# Side-chain substitutions in a nanobody designed against YlxQ

The target is the putative ribosomal protein YlxQ from Clostridia.

Target sequence: MNNMKNIYSLLGISQKAGKVVSGETKTEWAVRRGKVNLVIIAADSSENTIKKFITLCQNYNVEYRVFGEKDKIGHSIGKNRRAVIAISDPNLTKVIIAKIDSKQFC

Starting nanobody, numbered sequentially along the chain: QVQLVETGGGLVQTGGSLRLSCKASGRTAHVLVIGWFRQAPGKERDFVAKIILVRDETTYADSVKGRFTISRDNASNMVYLLMNNLKPEDTAVYYCAASRYITRNMPSPSQYDYWGQGTQVTVSS

All structures and outcomes described here are computed predictions, and none has been tested experimentally.

## The CDR loops and their target contacts

The first variant, S110T, is predicted to be neutral. Binder residue S110 in CDR3 only grazes target K103 and Q104, and threonine likewise just brushes K103. An extra methyl group probably matters little at so loose a contact, and the starting design remains the template.

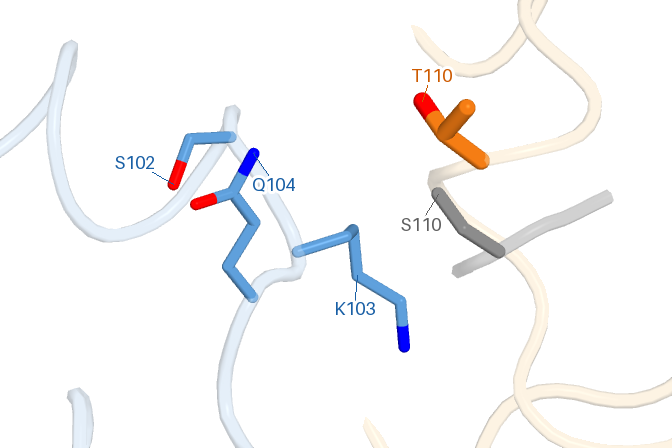
S110T near target S102, K103 and Q104, with the old side chain in gray, the new one in orange and target residues in blue. Here and below, any dashes link polar atoms that lie close in one sampled model; the text goes by what most predictions agree on, which may be fewer bonds.

L32I + T103W ranks far worse and is discarded. In the template, CDR1 residue L32 rests on V66 in a target strand, and CDR3 residue T103 lies against target D101. The variant yields no reliable binding mode. Earlier branching at position 32 or a bulky indole at 103 could each disturb the fit, but their effects cannot be separated.

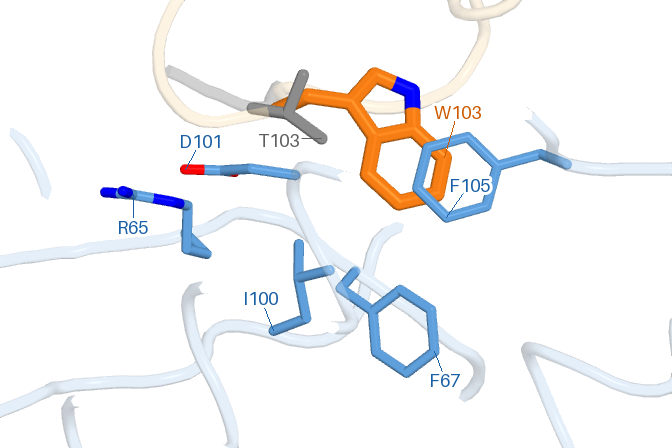
T103W, overlaid on the template's pose, with target R65, F67, I100, D101 and F105.

R55P + I102T is predicted to be deleterious. R55 in CDR2 lies along a target helix, packing on I54 and hydrogen bonding to T55 and Q58. I102 in CDR3 packs on target Y64 and V66 and forms a backbone-to-backbone hydrogen bond with V66. Proline restricts the loop and threonine makes a hydrophobic contact more polar, so either may explain why the variant cannot be placed with confidence. Neither is kept.

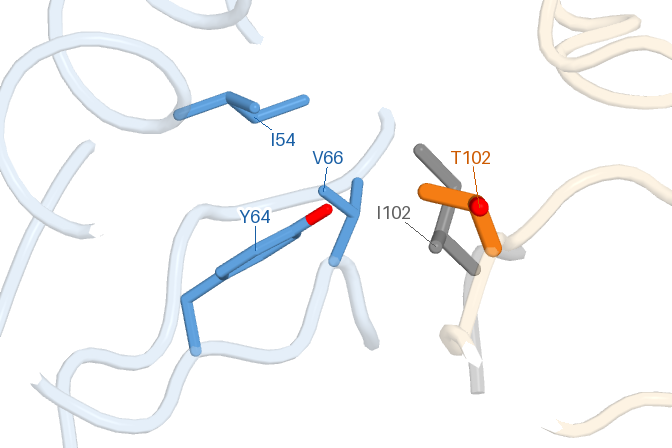
I102T, overlaid on the template's pose, with target I54, Y64 and V66.

E57S also ranks worse, leaving the template unchanged. The CDR2 glutamate hydrogen bonds to target Q58, and with serine the position of the nanobody becomes uncertain. Serine can form hydrogen bonds too, but is probably too short to reach the same partner.

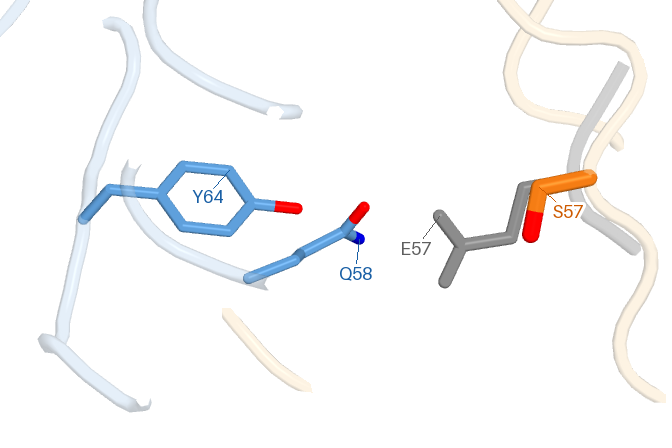
E57S beside target Q58 and Y64.

I102V is predicted to be strongly deleterious and is rejected. Valine keeps the hydrophobic, β-branched character of isoleucine and lacks only one carbon, yet no dependable complex emerges. Because the backbone atoms are the same, the result suggests that full side-chain packing against target Y64 and V66 helps to hold the main-chain hydrogen bond in place.

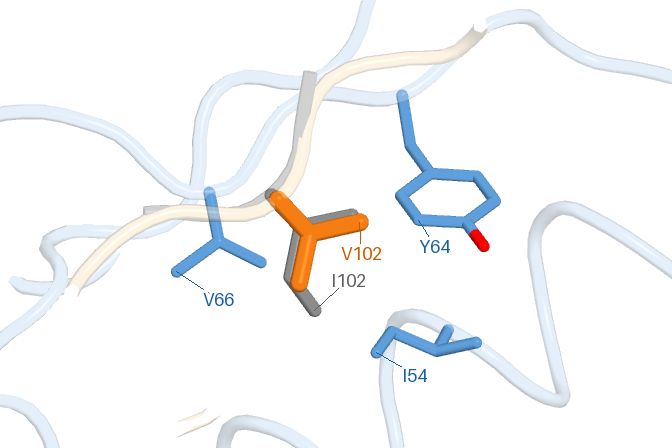
I102V, overlaid on the template's pose, with target I54, Y64 and V66.

The variant L32P + R55W ranks below the template and is not retained. It replaces the leucine on target V66 and the arginine that hydrogen bonds to target T55 and Q58, and its docking is uncertain. Proline may distort CDR1, or tryptophan may sit awkwardly on the helix; the pair does not reveal which.

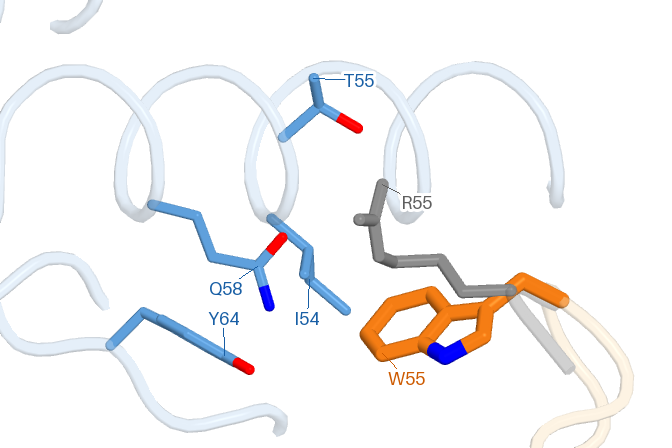
R55W with target I54, T55, Q58 and Y64.

## CDR1 between the target's strand and helix

L32F + S108Y is predicted to be neutral. F32 keeps the contact with target V66 and extends to I50 on the helix, while Y108 in CDR3 packs on target K103, where serine had no stable partner. In CDR2, V54 shifts from target E47 to K51, and R55 adds packing on Q58. The contacts do not explain why this added packing brings no net gain, and the template stays as it is.

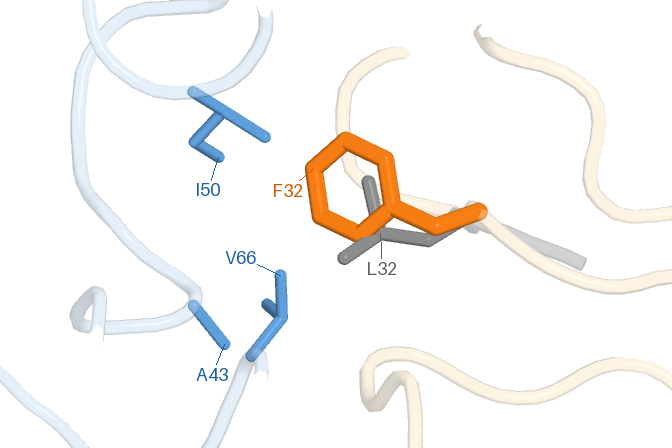
L32F with target A43, I50 and V66.

L32W ranks far better and becomes the new template. Where leucine packed on target V66, tryptophan packs on E47 and I50 and hydrogen bonds to the backbone of A43, in a nearby loop. Binder V54 also gains target I50, and R55 packs on Q58. The indole combines a broad nonpolar face with an NH donor that leucine, isoleucine, proline and phenylalanine all lack, and this combination plausibly accounts for the large predicted benefit.

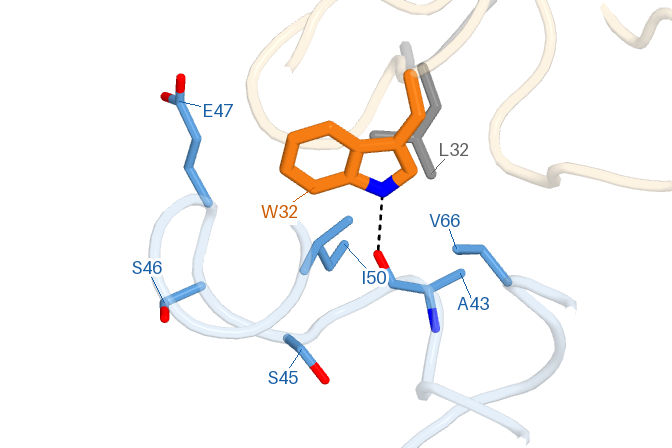
L32W with target A43, S45, S46, E47, I50 and V66.

## CDR3 on the strand and CDR2 on the helix

On the W32 template, I102Y is predicted to be strongly deleterious and is dropped. Isoleucine still packs on target V66 and pairs with its backbone, whereas tyrosine leaves the complex without a well-defined arrangement. Taken with the valine result, this suggests a site that accepts neither a smaller side chain nor a large, flat ring.

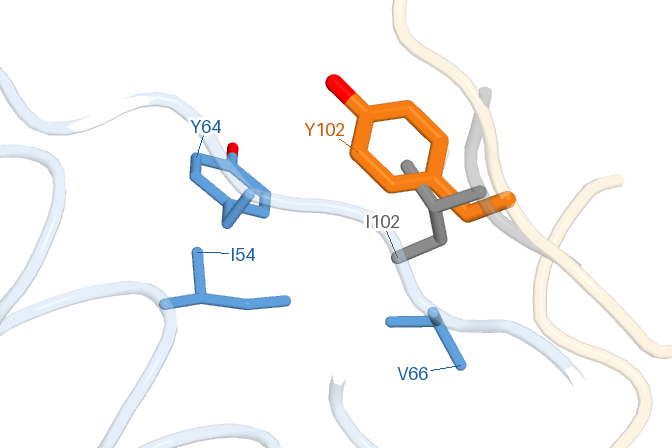
I102Y against target I54, Y64 and V66.

Y101L likewise ranks far worse and is not kept. The CDR3 tyrosine packs among target A43, V66, F67 and F105, and the leucine variant finds no convincing orientation. Hydrophobicity alone appears insufficient here: leucine probably cannot span this patch or meet the phenylalanines as a broad aromatic ring does.

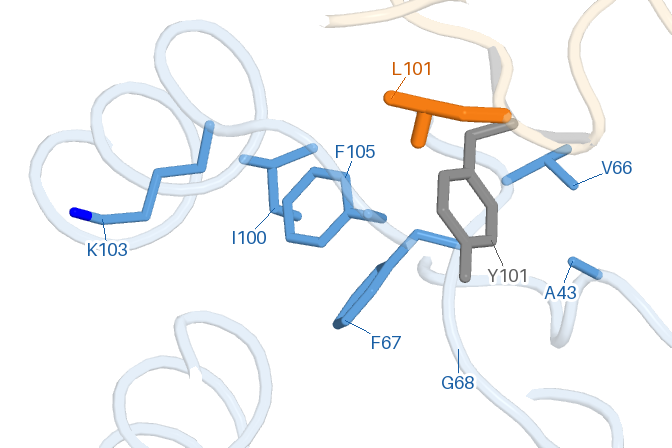
Y101L with target A43, V66, F67, G68, I100, K103 and F105.

R55L is predicted to be beneficial and is carried into the template. Arginine packed on target I54 and Q58 and hydrogen bonded to T55 and Q58, while leucine retains only the packing on I54. The loss of contacts does not itself explain the improvement. One possibility is that a compact nonpolar side chain covers I54 without the cost of ordering and desolvating an arginine. Exposed hydrogen bonds, which compete with water, may have contributed little.

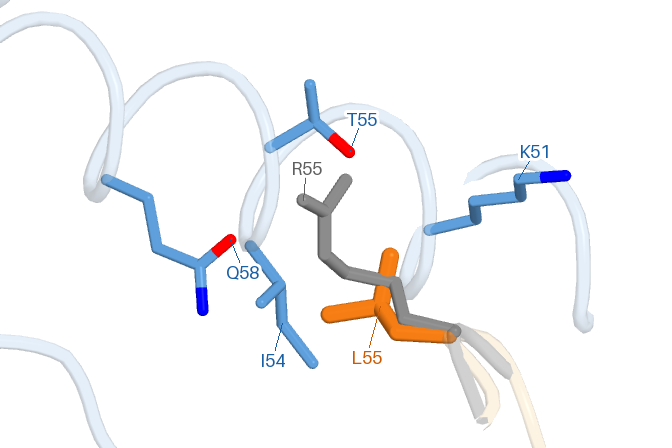
R55L beside target K51, I54, T55 and Q58.

I102H ranks far worse, so isoleucine stays. The template's packing and backbone hydrogen bond at target V66 give way to an unreliable pose. Histidine is planar and polar, and presumably matches this nonpolar contact poorly. Every replacement tried singly at position 102 is strongly unfavorable, which points to a requirement for shape as well as hydrophobicity.

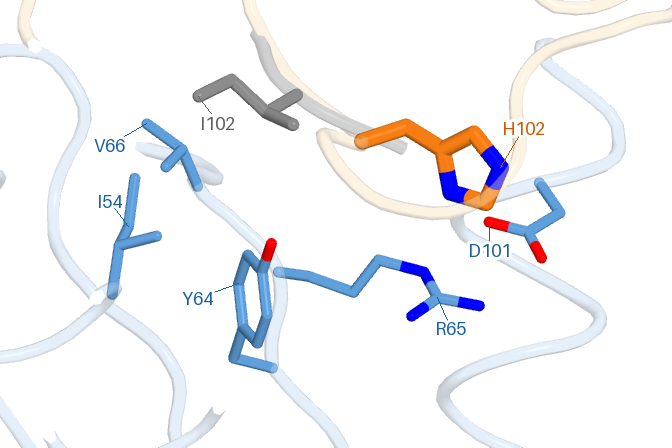
I102H with target I54, Y64, R65, V66 and D101.

Y101H + S110G is predicted to be deleterious and is set aside. H101 only skims target V66, giving up the tyrosine's packing on A43, F67 and F105. S110, which in this template packs on target K103 and hydrogen bonds to its backbone, becomes a glycine that lightly touches K103, Q104 and F105. Binder T103 loses target I100 and R104 loses its backbone hydrogen bond to D101, although Q111 gains a bond to the D101 backbone and L55 reaches K51. The smaller ring is a plausible cause, given Y101L, but the glycine may contribute too.

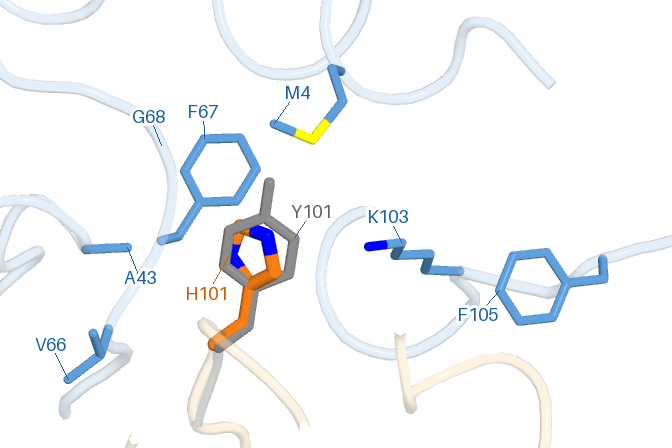
Y101H with target M4, A43, V66, F67, G68, K103 and F105.

## CDR3 near target D101

P107T + S108R ranks better, and both substitutions enter the template. Neither proline nor threonine at 107 makes a persistent target contact. At 108, serine's packing on target K103 is replaced by a hydrogen bond from arginine to the backbone of D101. Arginine is a long donor well suited to reaching a backbone carbonyl, but removing the proline could also let CDR3 settle differently, so the credit belongs to the pair.

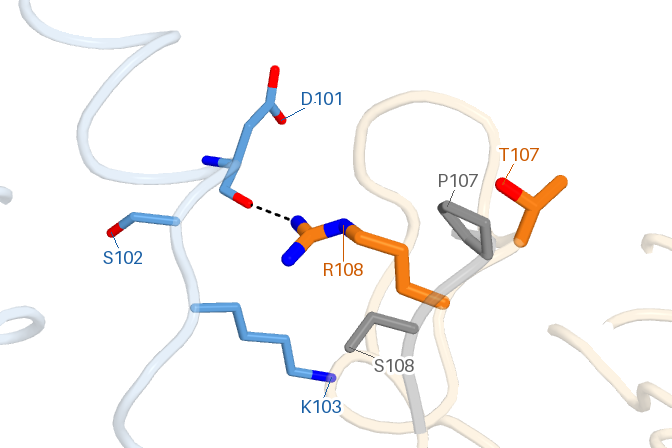
P107T + S108R near target D101, S102 and K103.

## CDR2 around target I54

I52L is predicted to be neutral and is not adopted. The CDR2 isoleucine makes only glancing contact with target Y64, whereas leucine packs on I54. At the same time, binder L55 moves from target I54 to K51, and V54 loses E47. The substitution appears to redistribute packing along the helix with no net advantage.

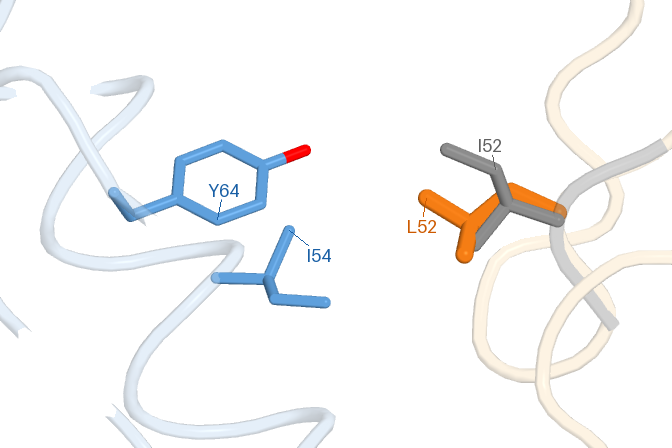
I52L with target I54 and Y64.

L55I ranks about level with the template, which keeps its leucine. Both isomers pack on target I54, and binder I102 regains its contact with Y64 in the variant. Position 55 thus seems indifferent to where an aliphatic side chain of this size branches.

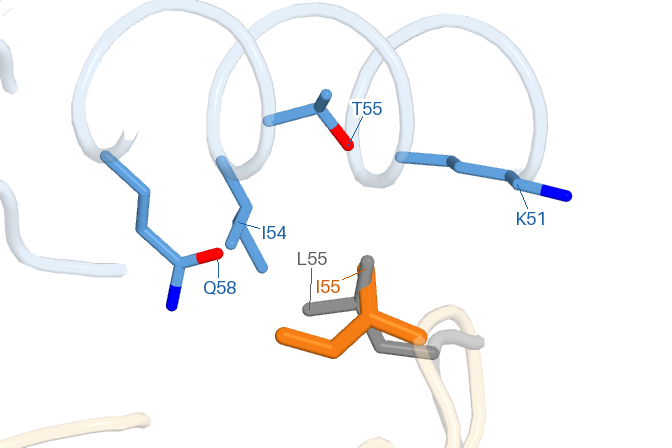
L55I beside target K51, I54, T55 and Q58.

## The interface as a whole

The best design carries L32W + R55L + P107T + S108R. It ranks far better than the starting nanobody, and its interface is predicted with confidence.

Its sequence is: QVQLVETGGGLVQTGGSLRLSCKASGRTAHVWVIGWFRQAPGKERDFVAKIILVLDETTYADSVKGRFTISRDNASNMVYLLMNNLKPEDTAVYYCAASRYITRNMTRPSQYDYWGQGTQVTVSS

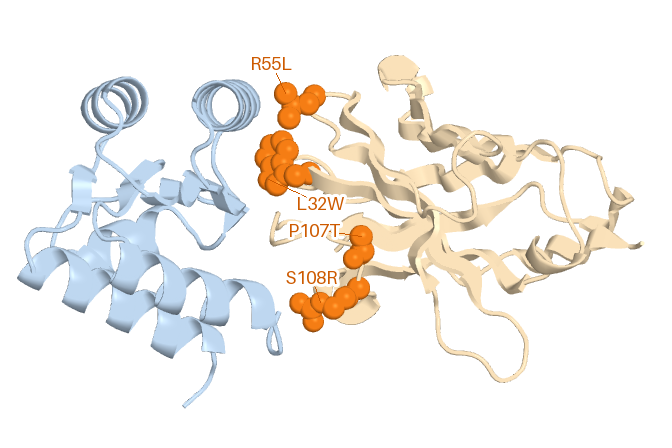
The final complex, with the target in pale blue, the binder in pale orange and side chains that differ from the start as orange spheres.

The predictions favor a binder that grips the target strand at V66 and F67 with two CDR3 residues. Position 101 prefers tyrosine, which in the final design packs on target A43, V66, F67 and K103. Position 102 prefers isoleucine, which packs on V66 and hydrogen bonds to its backbone. In CDR1, tryptophan at 32 gives the largest predicted gain, packing on target E47 and I50 while bonding to the A43 backbone; nearby, binder H30 rests on target D44.

Along the helix, the modelled interface favors aliphatic CDR2 side chains, with V54 against target E47, I50 and K51, and leucine or isoleucine at 55 against target I54. Glutamate at 57 supplies the reach to hydrogen bond with target Q58. Near the target's C-terminus, binder T103 packs on I100, R104 forms a salt bridge with D101 despite lying close to the like charge of R65, and R108, supported only in combination with T107, bonds to the D101 backbone.

The substitutions most clearly disfavored are valine, tyrosine or histidine at 102, leucine at 101 and serine at 57. Proline at 32 or 55, isoleucine at 32, tryptophan at 55 or 103, histidine at 101, threonine at 102 and glycine at 110 warrant caution, although each appears only in a paired variant. Conservative changes at 52 and 110 are predicted to be tolerated but to offer no gain.